# Mutating a minibinder against a DUF2262 protein

The target is a DUF2262 domain-containing protein from Rhodopirellula maiorica.

Target sequence: MENQLSRPADRNRYWIEKMMTLPPEFDDRGDYFFATWMSVRGEVDVTINKQAQCNYTPQLISTLKVGLDDWIASALAYFDSVKERYGLQYINDLADPHIIVSEDGFSIFWSSELGEPNGDADVAVDYNCDDMAPYGLTIGD

Starting minibinder: MIIRSIRKVPAAYAFPTDRWLIRVEDDAGEIRSLSFRDSNLDLIAGVPDDDSVLARARRYGVR

Modelled complex:
Amino acid sequence: MENQLSRPADRNRYWIEKMMTLPPEFDDRGDYFFATWMSVRGEVDVTINKQAQCNYTPQLISTLKVGLDDWIASALAYFDSVKERYGLQYINDLADPHIIVSEDGFSIFWSSELGEPNGDADVAVDYNCDDMAPYGLTIGD
Amino acid sequence: MIIRSIRKVPAAYAFPTDRWLIRVEDDAGEIRSLSFRDSNLDLIAGVPDDDSVLARARRYGVR
């Protein structure tokens, strides 16, 4: 069996099995699983995209949940350490983080108003799931 | 700067419209990662036009 995840029915069966290992707060929203976790900084929305490859593991989710406050603090520290290189040195108060697990790894991100000329934008700290280390920022709109 | 890759990322909860994940190499040789909504780019034959991508990257300070 070379690629059991290539067909829609096979991908659905795969995610049914993965759902059974997720913490009970995760809700199946069709294209993704969703939960809200509580940190010392407030609520953190967590999304696990179903289109993602096998970057998700139960160990990843458990690691993020157990250390949630530390992961958020670490992501903010990383952002602060690199933000000048990205021209974002004026951003000092990111709040209300969101975690996304996707086919590229996982990210901790915030929506931020960057002001004119940029308008509203998203800032994400991107992680490689293999070493759980941040490797850069994604800036977007 | 040089576009190194463009990949479509389907809509999800945090990004309710399709987006394009773009990696560029800036003039200093650093890889910069950008994520733009489909509607924010000019598309030619369903693929973002390189000039549109570069122009928007410059809007976010990438050189």
């Amino acid at each position: 069996m070379e690629n059991q995840l290539s067909r829609p029915a096979d991908r659905n069966r795969y995610w049914i099995e993965k759902m059974m290992t997720l913490p009970p707060e995760f809700d199946d929203r069709g294209d993704y699983f969703f939960a809200t976790w509580m940190s010392v900084r407030g609520e953190v929305d967590v999304t696990i995209n179903k289109q993602a490859q096998c970057n998700y593991t139960p160990q990843l989710i458990s690691t993020l949940k157990v250390g949630l406050d530390d992961w958020i603090a670490s992501a903010l520290a990383y952002f602060d350490s690199v933000k000048e290189r990205y021209g974002l040195q004026y951003i000092n108060d990111l709040a209300d983080p969101h975690i996304i697990v996707s086919e590229d790894g996982f990210s901790i991100f915030w929506s931020s108003e960057l002001g004119e000329p940029n308008g509203d934008a998203d800032v994400a700290v991107d992680y490689n799931c293999d070493d759980m280390a941040p490797y850069g920022l994604t800036i977007g709109d | 700067m040089i576009i190194r890759s463009i990949r479509k990322v389907p809509a999800a909860y945090a990004f309710p419209t399709d987006r394009w994940l773009i990696r560029v190499e800036d003039d200093a040789g650093e890889i910069r990662s950008l994520s733009f909504r489909d509607s924010n780019l000019d598309l030619i034959a369903g693929v973002p036009d390189d000039d549109s991508v570069l122009a928007r990257a410059r809007r976010y300070g990438v050189r």

All structures and binding outcomes here come from computed models of the complex, not from measurements.

## R32K + L34M + F36L

How does R32K + L34M + F36L rate as a change to binding?

Harmful, the prediction says, so the starting design remains the parent, the best design so far. Binder K32 keeps arginine's contact with target Y86 and adds a hydrogen bond to the backbone of target R85, while M34 stays as peripheral as leucine. The smaller L36 only grazes target D141, where phenylalanine rested. That loss may matter, but the mutations are not separated.

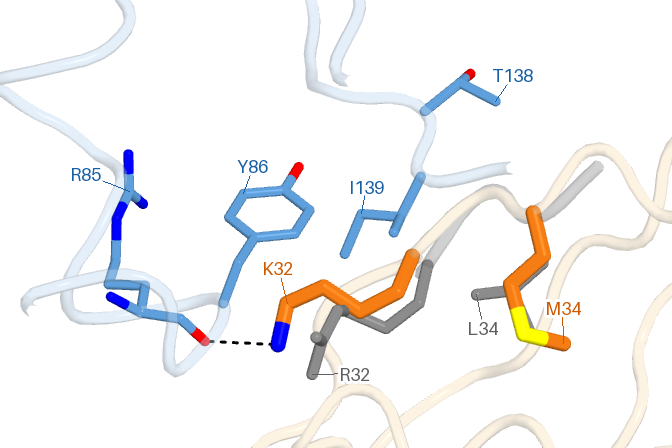
R32K + L34M near target R85, Y86, T138 and I139, with old side chains gray, new ones orange and target residues blue. The close-ups each come from a single predicted structure, whose polar contacts are dashed; the description keeps to bonds found in a majority of the models.

## R32Y

Does R32Y make this a weaker binder?

No, predicted binding is about the same, and the parent stays. The binder's new tyrosine lies against target R85 as well as Y86, while binder S33 loses its hydrogen bond to target T138. Position 32 seems not to need a positive charge.

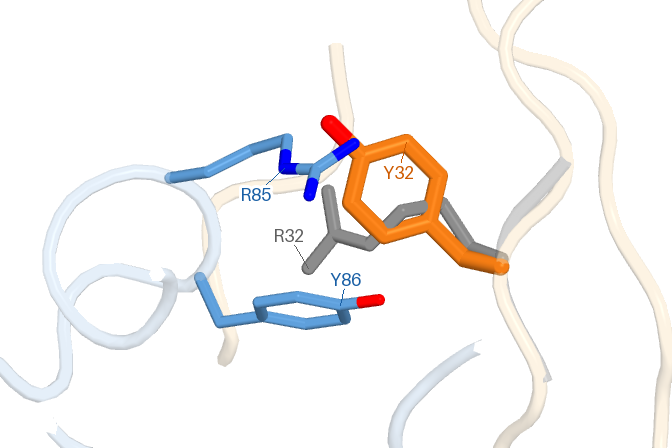
R32Y beside target R85 and Y86.

## S33M + R37L + Y60F

Would S33M + R37L + Y60F count as affinity maturation?

No, modelled affinity stays flat, and the variant is set aside. The binder gives up side-chain hydrogen bonds to target T138 and D141, but M33 and L37, on its third strand, bond through their backbones to target I139 and D141. This suggests that strand pairing matters more than those polar side chains.

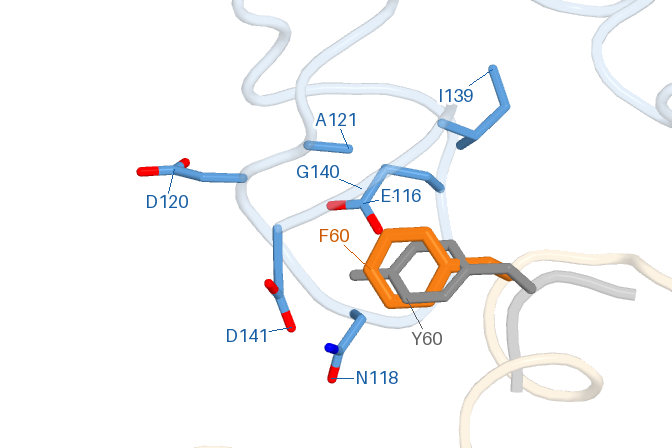
Y60F near target D120, I139, G140 and D141.

## R59T

Does the R59T variant gain or lose affinity?

Neither: computed affinity is conserved, and R59 stays. This arginine on the binder's helix only brushes target P117 and N118, and threonine makes no lasting contact, so there is probably little to lose.

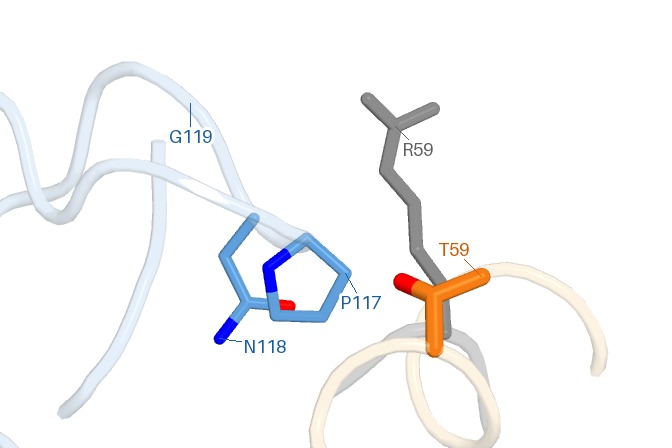
R59T near target P117, N118 and G119.

## R19Y + S33K + L34W

Could you tell me whether R19Y + S33K + L34W improves affinity?

No, predicted affinity drops, and the parent stands. Binder K33 gains a salt bridge to target D126 and a hydrogen bond to Y135, and binder W34 settles against target I139. However, binder Y19 cannot keep the salt bridge to target D122, and binder Y60 loses its hydrogen bond to target D141. No single cause is isolated, but new contacts evidently do not guarantee a gain.

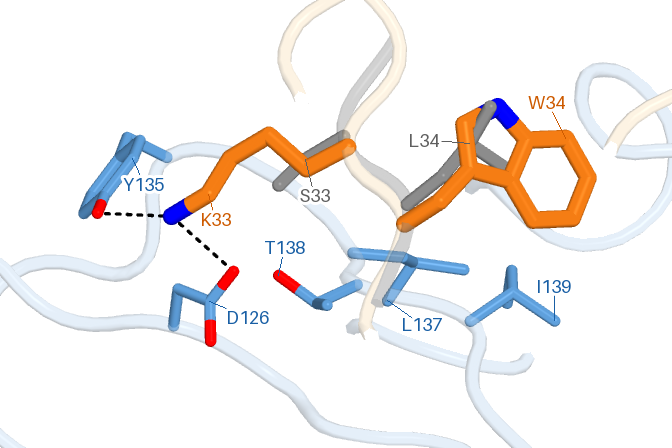
S33K + L34W near target D126, Y135, T138 and I139.

## Y13P

Which binds more strongly, Y13P or the parent?

The variant is predicted to be stronger and becomes the parent. Proline in this binder loop meets target Y32 and F34 just as tyrosine did, so the contacts do not explain the gain. Proline restricts the backbone and may hold the loop in a shape that suits these aromatic residues.

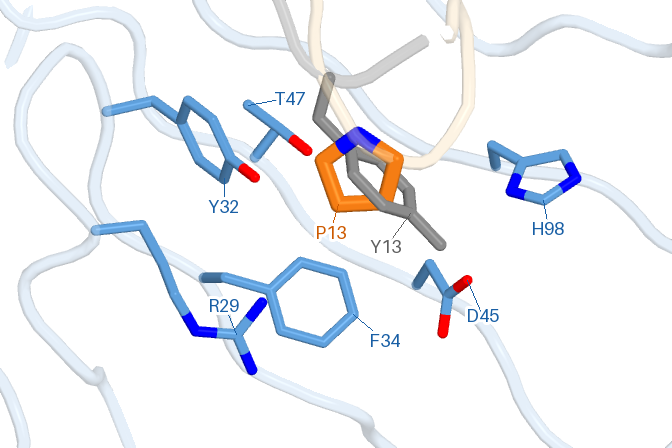
Y13P near target Y32, F34, T47 and H98.

## A12M + F15R + I44V

How should A12M + F15R + I44V be rated for binding?

Beneficial, according to the model, and all three are carried forward. In the binder's loop, M12 reaches target T47 and I100, where alanine made little contact. Binder R15 gives up target I100 but stays against F109 and forms a salt bridge with D122. Binder position 44 has no stable target contact either way. Longer nonpolar reach and charge pairing are plausible contributors, though neither is tested alone.

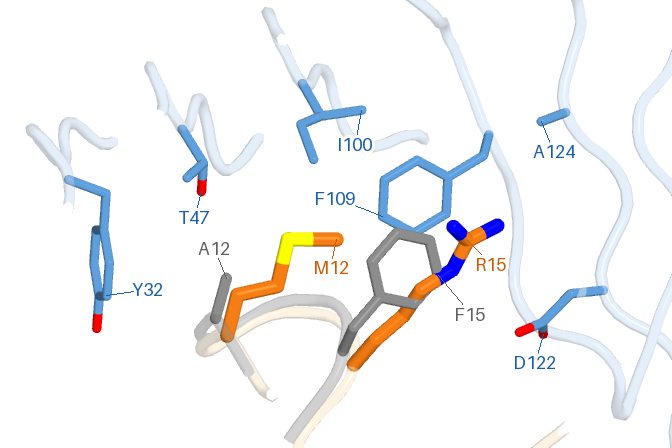
A12M + F15R near target T47, I100, F109 and D122.

## R23K + F36W + R37Y

Does R23K + F36W + R37Y weaken binding?

Yes, predicted binding is far weaker, and the variant is dropped. Binder K23 loses arginine's salt bridge to target D104, and binder Y37 loses a side-chain hydrogen bond to the backbone of target D141. Binder W36 still contacts target G140 and adds D141, though its bulk may fit poorly. Any of the three could contribute.

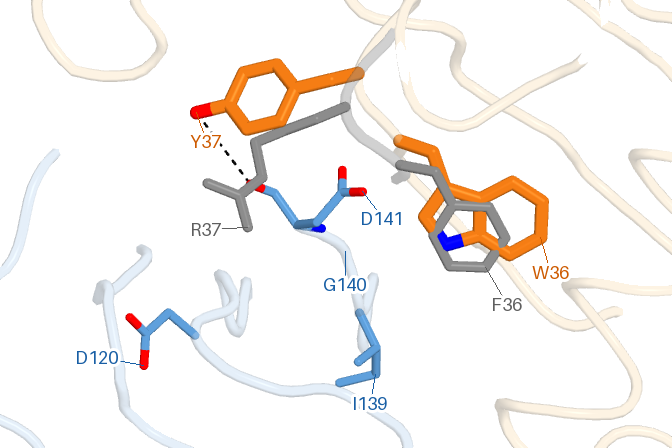
F36W + R37Y near target D120, I139, G140 and D141.

## R19S

Is R19S an affinity-maturing mutation?

No, computed affinity stays level, and the parent keeps R19. Serine loses the salt bridge to target D122, but binder R37 forms one in its place, and binder R15 already pairs with that aspartate. These arginines probably cover the loss.

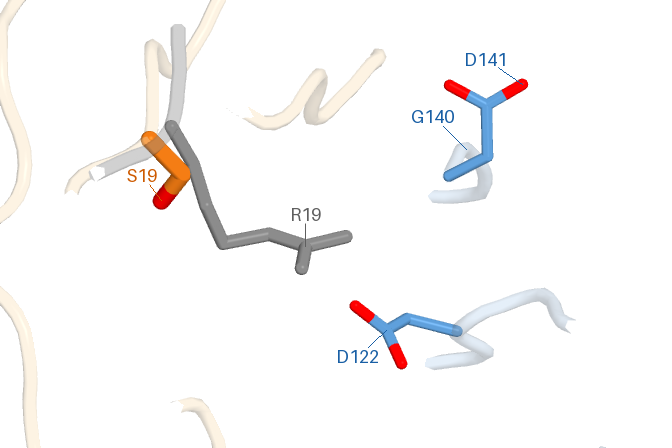
R19S near target D122, G140 and D141.

## F36Y

Compared with the parent, does F36Y gain or lose affinity?

It loses a great deal of predicted affinity and is discarded. Binder F36 rests on target G140, whereas tyrosine only skims target D141. Glycine has no side chain, which lets a ring lie close to its backbone. The added hydroxyl may disturb that fit through its size or polarity.

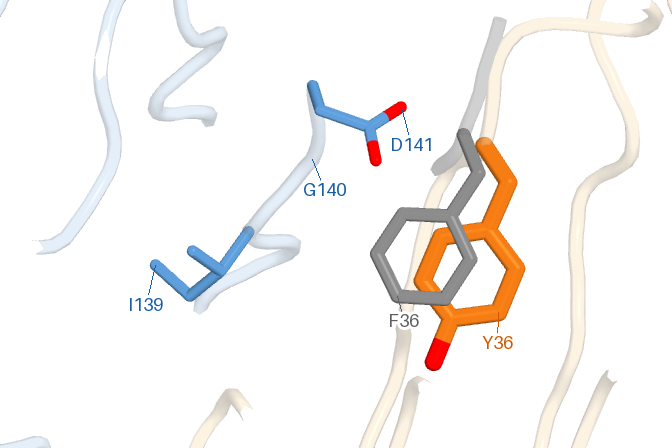
F36Y near target I139, G140 and D141.

## R7H + R15K + F36H

Can you say whether R7H + R15K + F36H improves affinity?

No, modelled affinity falls sharply, and the parent is retained. On the binder's first strand, H7 loses the salt bridges to target E103 and D104. Binder K15 preserves the contacts with target F109 and D122, while binder H36 trades contact with target G140 for a hydrogen bond to D141. Positions 7 and 36 therefore look the likelier causes.

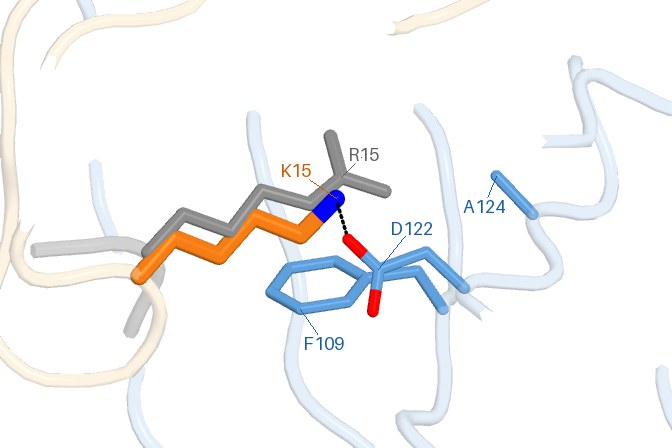
R15K near target F109, D122 and A124.

## M12Q + R37E + Y60N

How does M12Q + R37E + Y60N rank against the parent?

The parent is predicted to bind far more strongly and is kept. Binder Q12 exchanges nonpolar contact with target T47 and I100 for a hydrogen bond to T47. Binder E37 nearly lets go of target D141, perhaps through charge repulsion, and the short binder N60 hardly reaches target I139 and G140. Each mutation loosens a contact, so the cost may be shared.

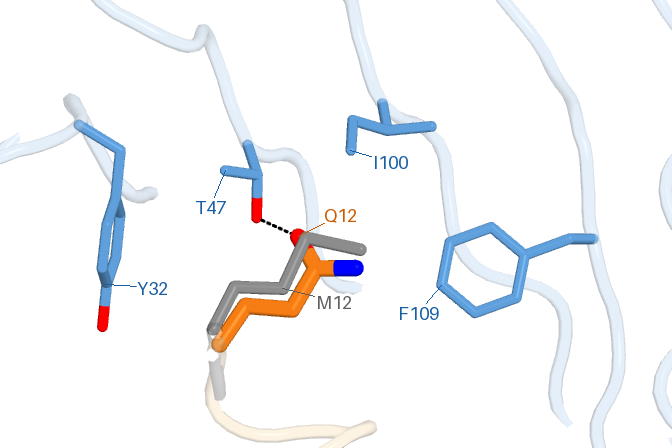
M12Q near target Y32, T47, I100 and F109.

## F36E

How does F36E rate as a modification to binding?

Very harmful in the prediction, so F36 stays. Glutamate makes only glancing contact with target G140 and D141, and the hydrogen bonds along the binder's third strand rearrange. Removing the ring and placing a negative charge near an aspartate probably both hurt.

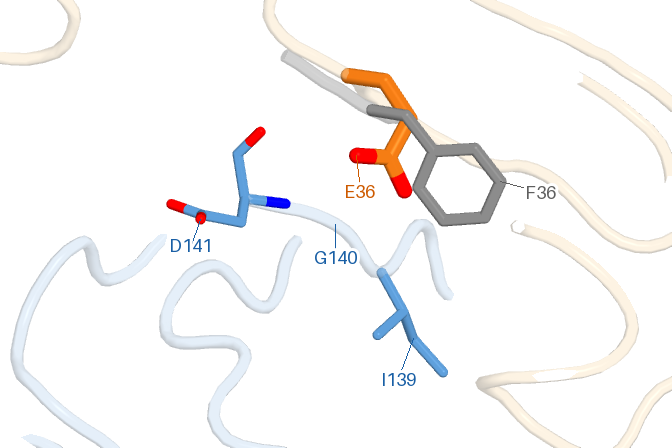
F36E near target I139, G140 and D141.

## A14P

Does A14P make the design a weaker binder?

No, it is predicted to be a stronger one and becomes the parent. Binder P14 keeps alanine's contacts with target H98 and F109 and adds I100. Binder M12 shifts from target I100 to N49, and the backbone of binder P13 bonds to target T47. Elsewhere, binder R19 gains a salt bridge to target D141 as binder R23 loses its own to target D104. A second proline may both stiffen the loop and fill this largely nonpolar patch better.

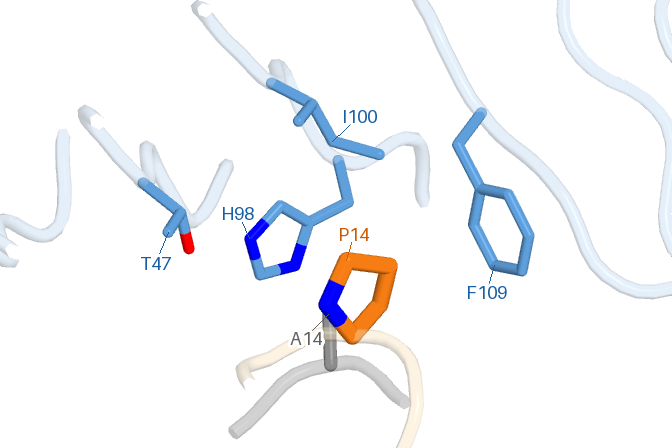
A14P near target T47, H98, I100 and F109.

## K8Y + S35Q + Y60K

Would K8Y + S35Q + Y60K mature the binder's affinity?

No, expected affinity is flat, and the parent remains. Binder position 8 stays off the interface. Binder Q35 keeps the backbone pairing and adds contact with target T138, and binder K60 bonds to the backbone of target G140, but binder F36 loses its contact with that glycine. Gains and losses may cancel.

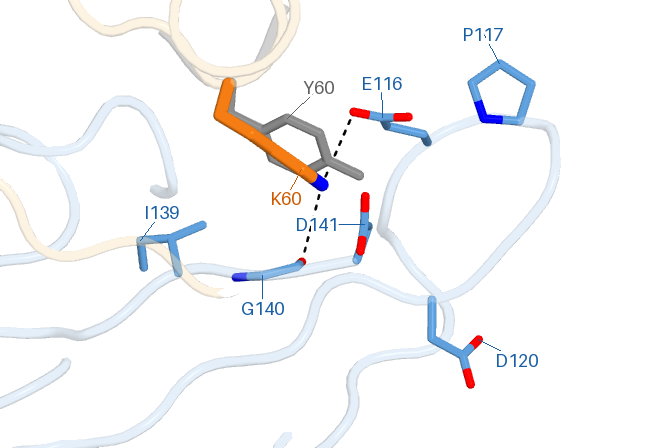
Y60K near target D120, G140 and D141.

## S33H

Is affinity gained or lost with S33H?

Neither, by the model's estimate, so S33 stays. Histidine loses serine's hydrogen bond to target T138 but still leans on that residue and pairs with the backbone of target I139. The side-chain bond appears dispensable.

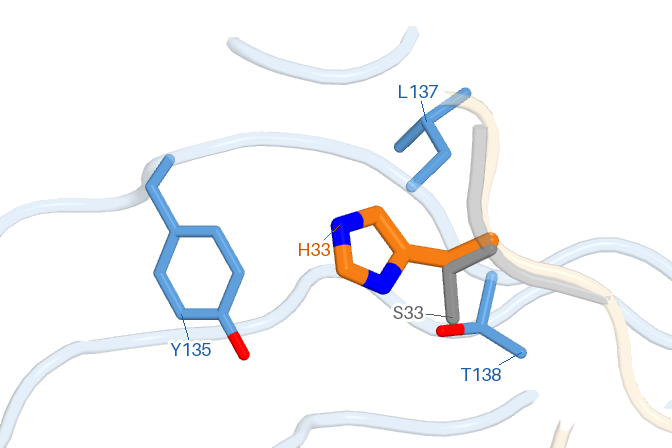
S33H near target Y135, L137 and T138.

## L21H + L43M + Y60K

Could you tell me if L21H + L43M + Y60K improves affinity?

No, computed affinity drops, and the variant is left behind. Binder H21 loses a faint contact with target T138, M43 stays off the interface, and K60 bonds to the backbone of target D120. Binder S33 also loses its bond to target T138, and binder F36 its contact with target G140. Both losses occur in neutral variants too, so the contacts explain little. Replacing the leucines may unsettle the binder's own fold.

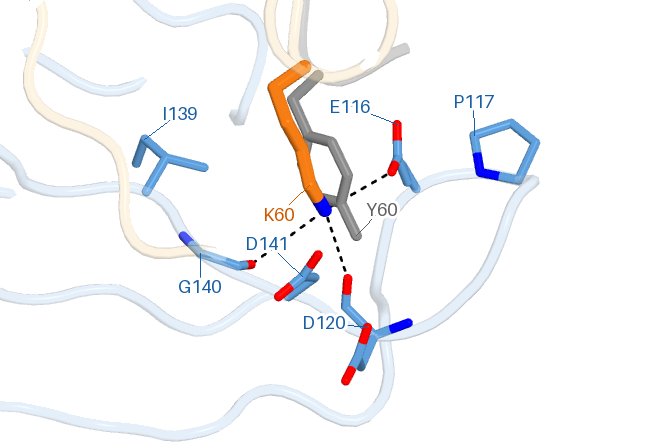
Y60K near target E116, P117, D120 and D141.

## R15Y + L34F + S35H

Which is the stronger binder, R15Y + L34F + S35H or the parent?

They look equivalent in the prediction, so the parent is kept. Binder Y15 lies against target I100 and F109, while binder F34 and H35 gain contact with target I139 and T138, respectively. Binder R19 loses its salt bridge to target D141, and binder F36 and Y60 come away from target G140, which may offset the additions.

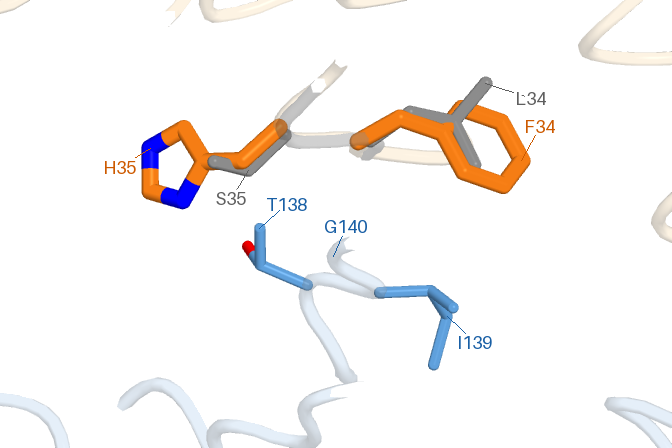
L34F + S35H near target T138, I139 and G140.

## Y13P + A12M + F15R + I44V + A14P

Which design is best overall?

The one carrying these five mutations, which is predicted to bind far better than the start and has a confidently modelled interface.

Its sequence: MIIRSIRKVPAMPPRPTDRWLIRVEDDAGEIRSLSFRDSNLDLVAGVPDDDSVLARARRYGVR

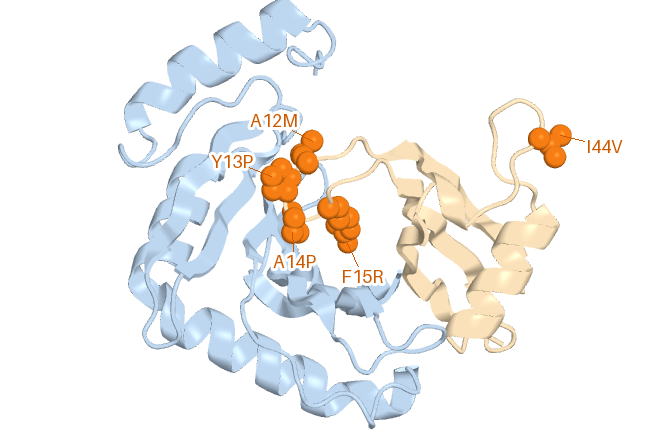
The whole final complex, with the target pale blue, the binder pale orange and side chains that differ from the start as orange spheres.

## What does this target want from a binder?

The predictions favor a proline-rich, largely nonpolar binder loop against the target's strands. P13 meets target Y32 and F34, and P14 meets target H98, I100 and F109; each helps as a single mutation. Methionine at binder position 12 reaches target Y32, T47 and N49, and arginine at 15 lies against target F109, though their benefit is seen only together with I44V.

They also favor backbone pairing of binder positions 33 and 35 with target I139 and D141, where several side chains are tolerated. Position 36 is much stricter and favors phenylalanine beside target G140. Every variant that replaces it fares worse, and tyrosine or glutamate alone causes a large predicted loss.

Around these contacts, binder R7, R19, R37 and R56 meet the target's acidic D104, D122 and D141, although R19 and R37 are each replaced in a neutral variant. The predictions argue against acidic side chains near target D141. Less certainly, because the evidence comes from combined mutations, they also argue against giving up R7, making position 12 polar or shortening position 60 to asparagine.